A binder at this site on a DUF6894 family protein from Ancylobacter faces a chemical problem: hydrophobic side chains on a helix and neighboring strands lie among acidic ones. Covering the oily surface is useful, but burying a carboxylate without a partner is costly. The binder here is a nanobody, numbered sequentially along its chain, as is the target.

Target sequence: MPIYSFKWSGEELPTEVDLPDEHAAWSEAVMTLGQMLRELDGSFPTEGELEMEVQSETGATVGWISVKTGKGRPPSTHQE

Starting nanobody: QVQLQESGGGLVQAGGSLRLSCAASGSTSSIISTGWYRQAPGKEREFVAGIQVSGLTYYADSVKGRFTISRDNDTVYLQMNSLKPEDTAVYYCAAEAVNLSSNAYVGTYWGQGTQVTVSS

Modelled complex:
């Protein structure tokens, strides 16, 4: 069973997990993020950023999720 | 922010069982994952088993089928069955937890360890 790694912002020791494929790895990443946010019970800062990256066992990036919060209108990311 | 207290280590004969406990306190709602690591004399610390806040469990190949990690509230357990002399080590509990700031990050928190000795 392939190994996938999950690395959070600032984390020194990424989690390595046996999962059947990239779809399972991505689903686990989403589920972990969702449960983490739920456990915080609304305490995530109004201005903050947290990122998690999923990598395959070869080191290729499967995907990433960034949670960014801010006051006012969100900045445009359409460029360049 | 998170404190971890291990218990349940001891001396057991090969083929026997032990159950380790890791009680978390402090900012436990920020914990993303909890795991067990072990270090035998003269060896590097190695991963044993982990559980994510999602409920997913995962294991090192050397313990699959013999060890089971579980969580009940703020306490994580490691049930160790069919123990071998090679399992002799200090077992450490570790938690990955979110530090909530404008640049949020995940930090690692360690317990002090509990000795497991498996006699042949």
């Amino acid at each position: 069973m392939p190994i996938y790694s999950f690395k959070w912002s600032g984390e020194e020791l990424p989690t390595e997990v046996d999962l059947p494929d990239e779809h399972a790895a991505w689903s686990e990443a989403v589920m972990t993020l969702g449960q983490m946010l739920r456990e915080l019970d609304g305490s995530f800062p109004t201005e903050g950023e947290l990122e998690m990256e999923v990598q395959s066992e070869t080191g290729a990036t499967v995907g990433w999720i960034s949670v960014k919060t801010g006051k006012g209108r969100p900045p445009s990311t359409h460029q360049e | 922010q998170v404190q971890l207290q291990e218990s349940g280590g001891g001396l057991v004969q090969a083929g026997g069982s032990l159950r380790l406990s890791c009680a978390a306190s402090g900012s436990t709602s920020s914990i993303i994952s909890t795991g067990w690591y072990r270090q035998a004399p003269g060896k590097e610390r190695e991963f044993v088993a982990g559980i994510q806040v999602s409920g997913l469990t995962y294991y090192a190949d050397s313990v699959k089928g013999r060890f089971t990690i579980s969580r009940d509230n703020d306490t994580v357990y490691l049930q160790m069955n069919s123990l071998k002399p090679e399992d002799t080590a200090v077992y450490y509990c570790a938690a990955e937890a979110v530090n909530l700031s404008s640049n949020a990050y995940v930090g690692t928190y360690w317990g002090q360890g509990t000795q497991v000795t498996v006699s042949s």

All structures and binding outcomes here are computed, not measured. Each trial modifies the current lead, initially the starting nanobody, and is compared with it. Replacements always refer to binder residues.

## Trial 1

Which direction does binding move with I32S/Y58K/L100Y?

Prediction: Sharply downward. In the lead, I32 in CDR1 rests on target W8 and M36, Y58 in CDR2 on target T15 and V17, and L100 in CDR3 on target L40, S43 and P45. The variant cannot be placed reliably. Disturbing these largely hydrophobic contacts together may be responsible, and the starting design stays.

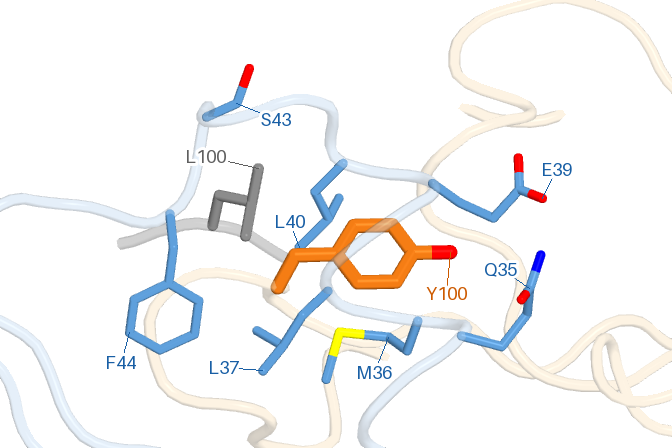
L100Y is overlaid on the lead's pose near target M36, L40 and S43, with the old side chain gray, the new one orange and the target blue. In every panel, a dashed line is a polar contact in that particular model; the text follows the consensus of the predictions, so the two can differ.

## Trial 2

Indicate whether Y58T/L100Y/S101Y raises, lowers, or preserves binding.

Prediction: Lowers it greatly, so the lead stands. Threonine removes the ring lying on target T15 and V17, while bulky tyrosines replace L100 and S101, which only grazes target P45. No dependable pose emerges to show which replacement matters.

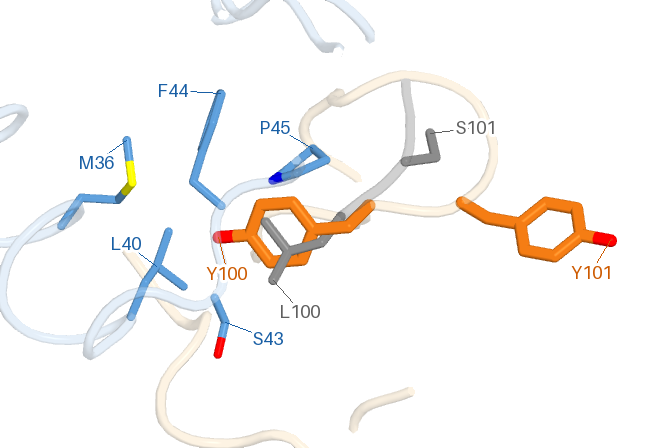
L100Y and S101Y are shown with target L40, S43, F44 and P45.

## Trial 3

Evaluate how S29G/I32T/V53E compares with the current lead.

Prediction: It probably underperforms by a wide margin and is set aside. Binder S29 has little contact, but I32 and V53 both touch target M36, and V53 also meets T32 and Q35 on that helix. The variant's placement is uncertain, though a carboxylate plausibly suits this surface poorly, with target E39 nearby.

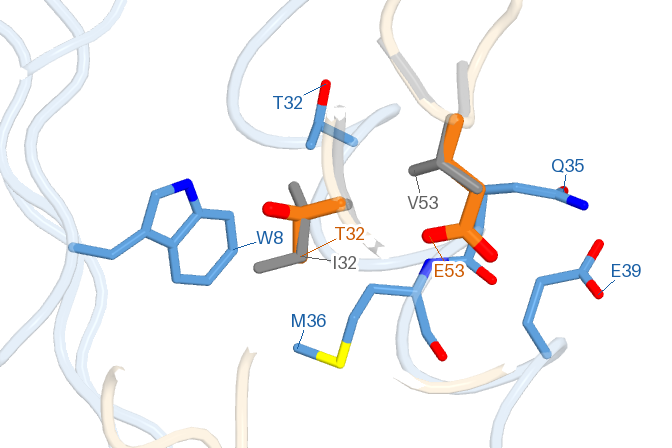
V53E and I32T are superimposed on the lead's pose beside target W8, T32, Q35 and M36.

## Trial 4

Does E96Y/L100I/S102G push affinity up or down?

Prediction: Down, leaving the lead unchanged. In CDR3, Y96 removes a like-charge pairing with target E11 and hydrogen-bonds to the target's L13 backbone. However, I100 loses target L40, G102 loses the backbone hydrogen bond to target E49, and binder V53 slips off target M36. These losses may outweigh the gain.

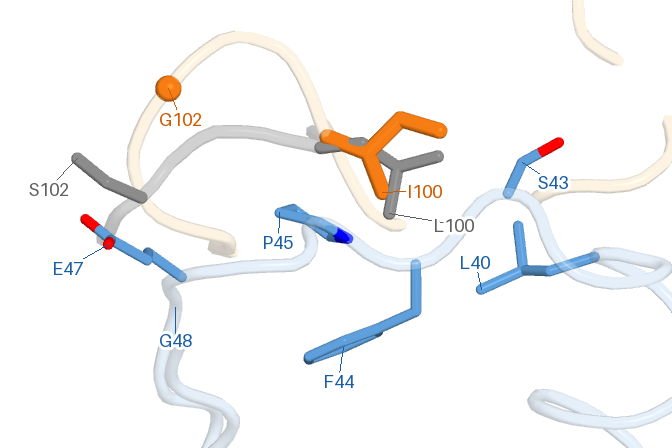
L100I and S102G appear with target L40, S43, P45 and G48.

## Trial 5

Tell me whether S29K/I32V/L56N affects binding.

Prediction: It seems to: binding weakens greatly, and the lead is retained. Binder K29 remains peripheral, and V32 keeps target W8 and M36. In CDR2, N56 gains a hydrogen bond to target E28 but gives up leucine's contact with V17. Binder A104 also leaves target L50. Lost hydrophobic packing is a possible cause.

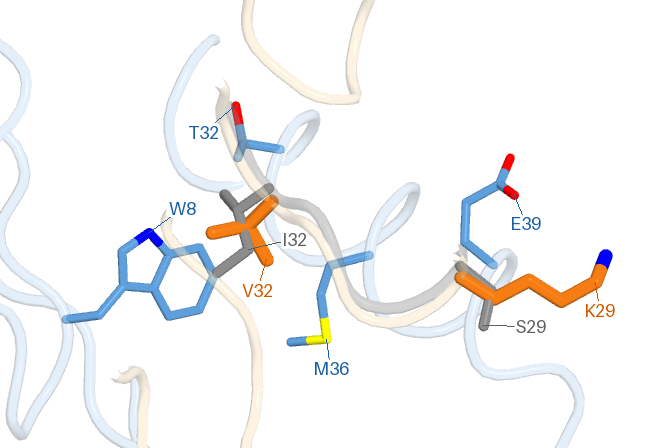
I32V and S29K are shown near target W8, M36 and E39.

## Trial 6

Rate S54G/A104S as a modification to binding.

Prediction: Very harmful, most likely, so neither is kept. In the lead, S54 hydrogen-bonds to target E28 and touches M31, while A104 lies against target L50 and pairs with the E49 backbone. Glycine removes a hydroxyl, and serine adds one beside a hydrophobic residue. Either could matter, but the modelled complex is too uncertain to tell.

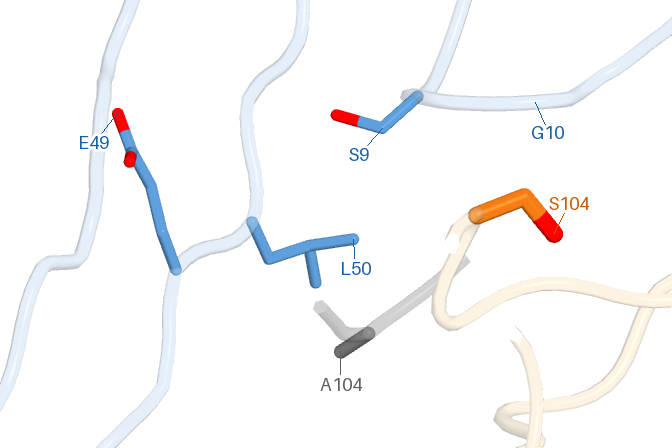
A104S is laid onto the lead's pose near target E49 and L50.

## Trial 7

Which direction does binding move with V53I/E96K/Y105R?

Prediction: Upward, and this becomes the current lead. Where E96 faced target E11 with the same charge, K96 forms a salt bridge and also hydrogen-bonds to target T15 and the L13 backbone. Binder I53 trades target M36 for E39, and R105, like the tyrosine, makes little contact. Binder A104 shifts from target L50 to P45, and L100 loses target S43. Charge reversal is the likeliest explanation, although it is not tested alone.

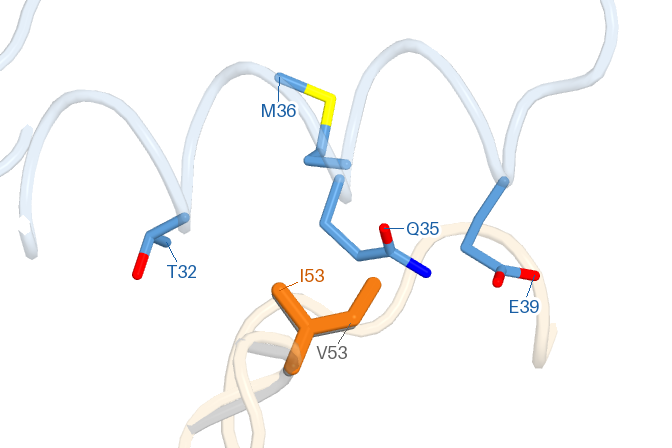
V53I is shown against target T32, Q35, M36 and E39.

## Trial 8

Indicate whether L56N/Y58S raises, lowers, or preserves binding.

Prediction: Lowers it steeply, so the trial 7 design stays. Binder N56 hydrogen-bonds to target E28 but abandons V17 and L19. Binder S58 bonds to the target's E16 backbone but loses T15, as does K96. Even with binder Q52 newly engaging target V17 and E28, polar contacts seem a poor substitute for leucine and tyrosine over this strand.

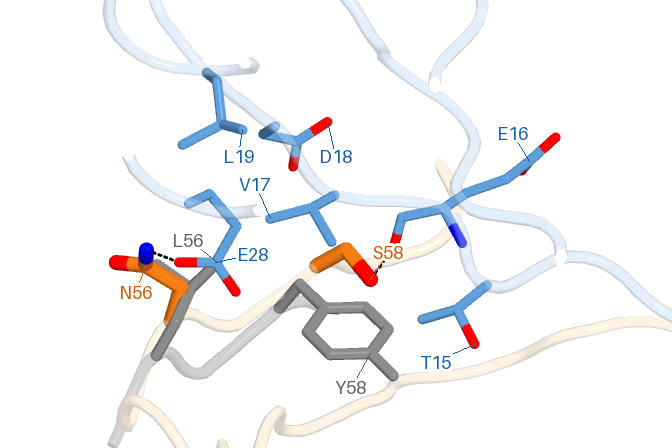
L56N and Y58S appear beside target T15, E16, V17, L19 and E28.

## Trial 9

Evaluate how I32S/L56I/N103E compares with the current lead.

Prediction: It probably falls far short and is dropped. Binder S32 loses target W8, I56 loses target V17 and L19, and S54 leaves target M31. New contacts, a backbone hydrogen bond from E103 to target E49 and I53 against target M36, apparently do not compensate. Isoleucine is as hydrophobic as leucine but branches nearer the backbone, so shape may matter at 56.

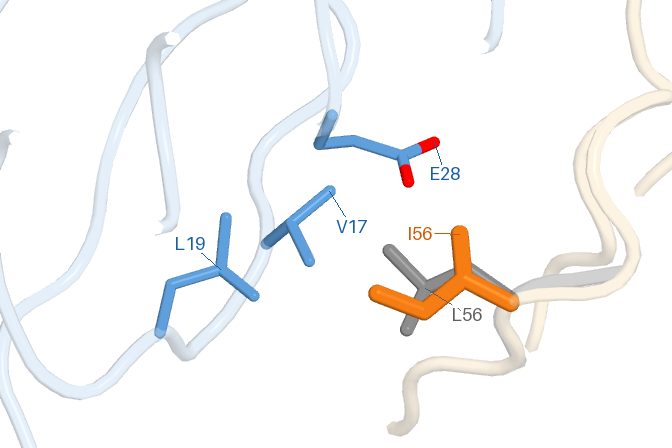
L56I is shown with target V17, L19 and E28.

## Trial 10

Does Q52R/A104V push affinity up or down?

Prediction: Neither direction, it seems, and the lead remains. In CDR2, Q52 only brushes the target, whereas R52 meets target F6, forms a salt bridge with E28 and hydrogen-bonds to T32. Binder V104 adds target L50 to its contacts with F44 and P45. These gains leave the flat result unexplained, though burying charged groups may carry an offsetting cost.

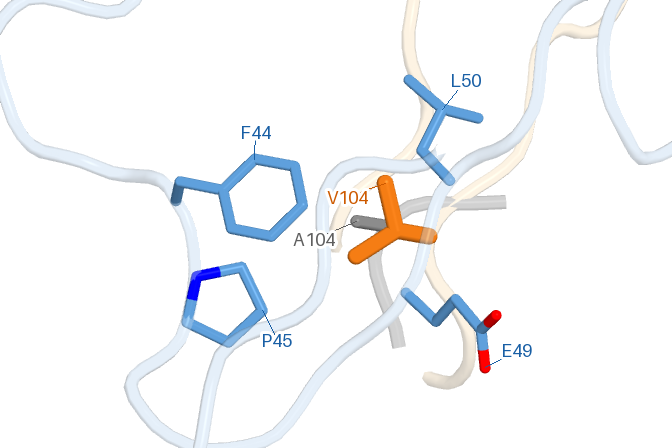
A104V is shown among target F44, P45, E49 and L50.

## Trial 11

Tell me whether S54G/Y58P/V98T affects binding.

Prediction: It seems to: binding weakens severely, and none is adopted. Binder G54 no longer holds target E28 or M31, P58 keeps target V17 but loses T15, and the more polar T98 in CDR3 scarcely reaches target M36. Each replacement thins the interface, so blame cannot be assigned to one.

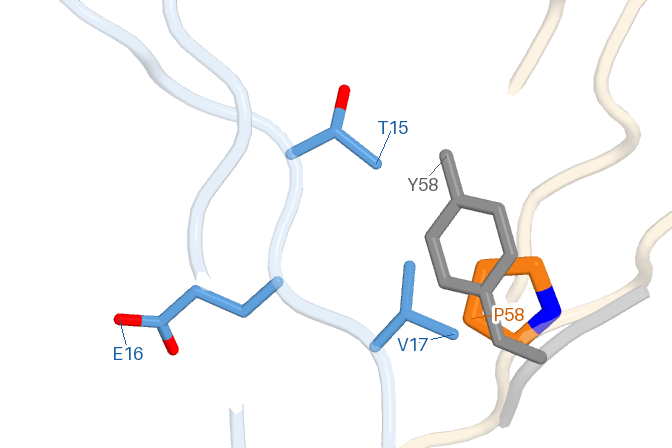
Y58P appears beside target T15, E16 and V17.

## Trial 12

Rate I53T/K96V/N103Y as a modification to binding.

Prediction: Harmful, most likely, so the lead holds. Binder V96 still touches target E11 but has neither lysine's salt bridge nor its hydrogen bonds. Binder T53 exchanges target E39 for M36, and Y103 gains target G48 and a backbone bond to E49. The result fits a preference for positive charge at 96, though threonine's polarity may contribute.

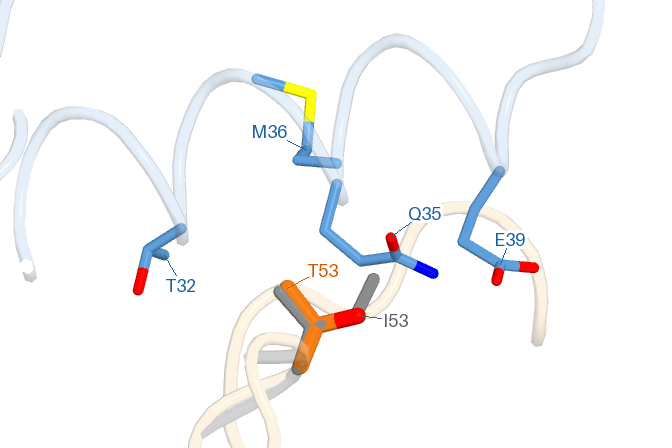
I53T is shown with target T32, Q35, M36 and E39.

## Trial 13

Which direction does binding move with I32A/L100M?

Prediction: Nowhere; it stays about flat, and the lead is kept. Despite its size, binder A32 still touches target W8 and M36. Flexible M100 keeps target L40 and adds S43 and P45, while I53 regains target M36. Both nonpolar replacements appear tolerated, although a gain at one could mask a loss at the other.

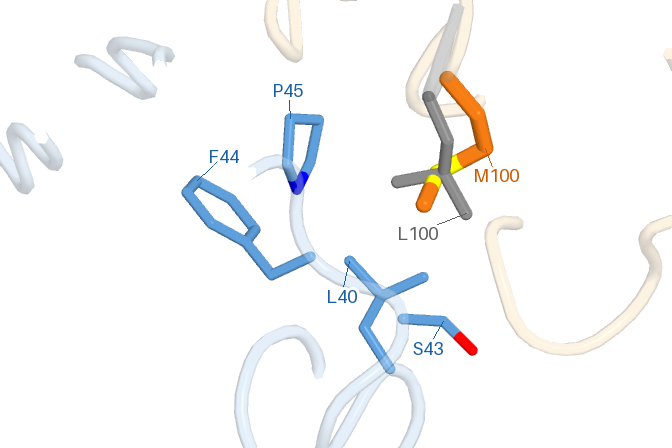
L100M appears with target L40, S43, F44 and P45.

## Trial 14

Indicate whether Y58V/R105L raises, lowers, or preserves binding.

Prediction: Lowers it substantially, and both are discarded. Binder L105 settles against target S9 and G10, but V58 loses target T15 while keeping V17. Elsewhere, binder I32 leaves target M36 and S54 leaves target M31. Hydrophobicity alone seems insufficient at 58, where tyrosine's broad ring may be needed to span the strand.

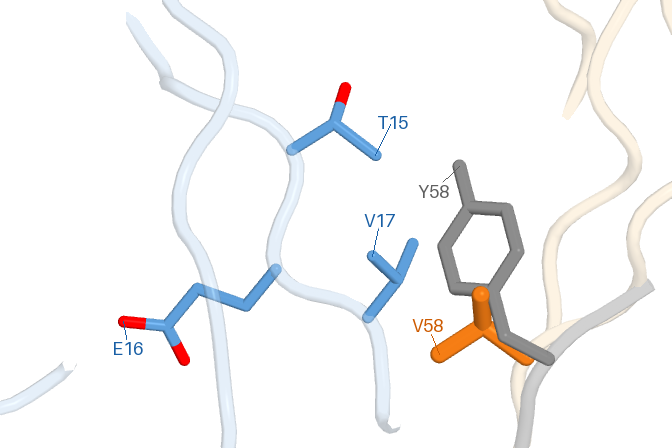
Y58V is shown beside target T15, E16 and V17.

## Trial 15

Evaluate how Q52F/S54T compares with the current lead.

Prediction: It probably outperforms the lead, and takes its place. Unlike the loosely engaged glutamine, F52 nestles against target F6, T15, V17 and E28. Binder T54 keeps the hydrogen bond to target E28 and the M31 contact while adding packing on E28 and T32. Binder I53 trades target T32 and E39 for M36 and a backbone hydrogen bond to Q35, and I32 loses target M36. Fuller packing between strand and helix plausibly explains the gain, though neither replacement is isolated.

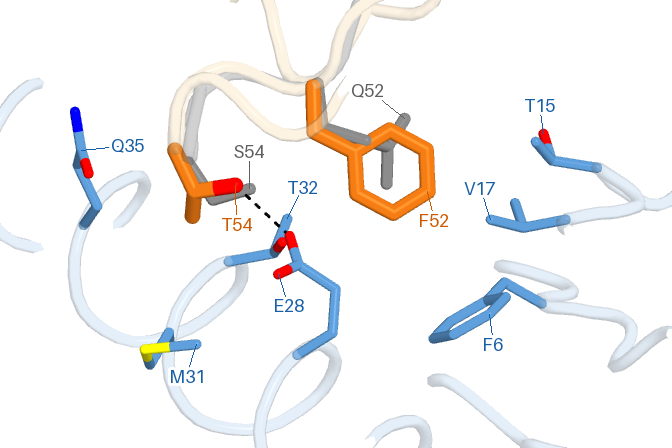
S54T and Q52F are shown with target F6, T15, V17, E28, M31 and T32.

## Trial 16

Does I32T/F52Q/R105G push affinity up or down?

Prediction: Down, so the lead is unchanged. Binder Q52 surrenders the ring's packing, T32 exchanges target W8 for M36, and G105 loses its hold on target G10. Nearby in CDR3, N103, A104 and V106 lose contacts with target E49, P45 and E11, respectively. This supports phenylalanine at 52 without separating it from the other replacements.

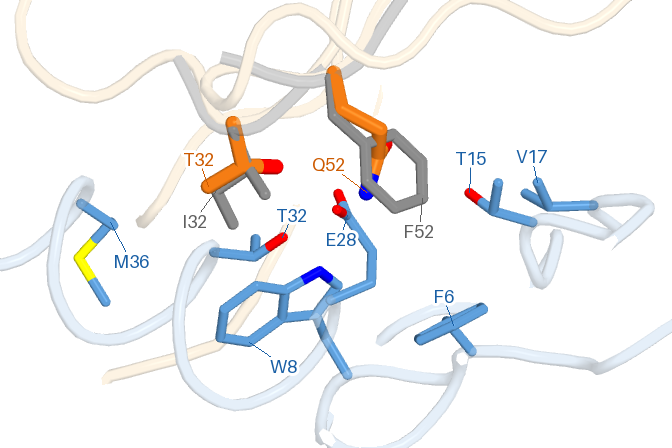
F52Q and I32T appear with target F6, W8, V17, E28 and M36.

## What this target wants

The best design comes from trial 15 and carries Q52F/V53I/S54T/E96K/Y105R. It has a confidently modelled interface and is predicted to bind far better than the start.

Final nanobody: QVQLQESGGGLVQAGGSLRLSCAASGSTSSIISTGWYRQAPGKEREFVAGIFITGLTYYADSVKGRFTISRDNDTVYLQMNSLKPEDTAVYYCAAKAVNLSSNARVGTYWGQGTQVTVSS

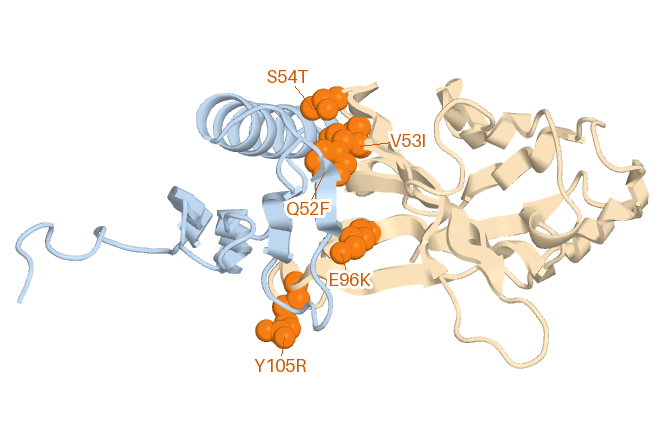
The final complex shows the target in pale blue and the binder in pale orange, with side chains that differ from the start as orange spheres.

Because replacements come in groups, preferences at single positions are inferences. In CDR2, the predictions favor phenylalanine at 52 against target F6 and V17, an aliphatic residue at 53 on the helix, and a small hydroxyl-bearing residue at 54 for target E28. They also favor L56 and Y58 over the target strand, since every variant altering either fares far worse.

Elsewhere, they favor lysine at 96 opposite target E11, and nonpolar residues at 32, 98 and 100 against target W8, M36 and L40. Alanine at 32 and methionine at 100 appear acceptable together. The best design also keeps backbone hydrogen bonds from N103 and V106 to target E49 and S9, and a salt bridge from framework K64 to target D18.

The predictions argue against polar residues at 32 or 53, glycine at 54, tyrosine at 100, and giving up hydrophobic packing merely to gain a hydrogen bond.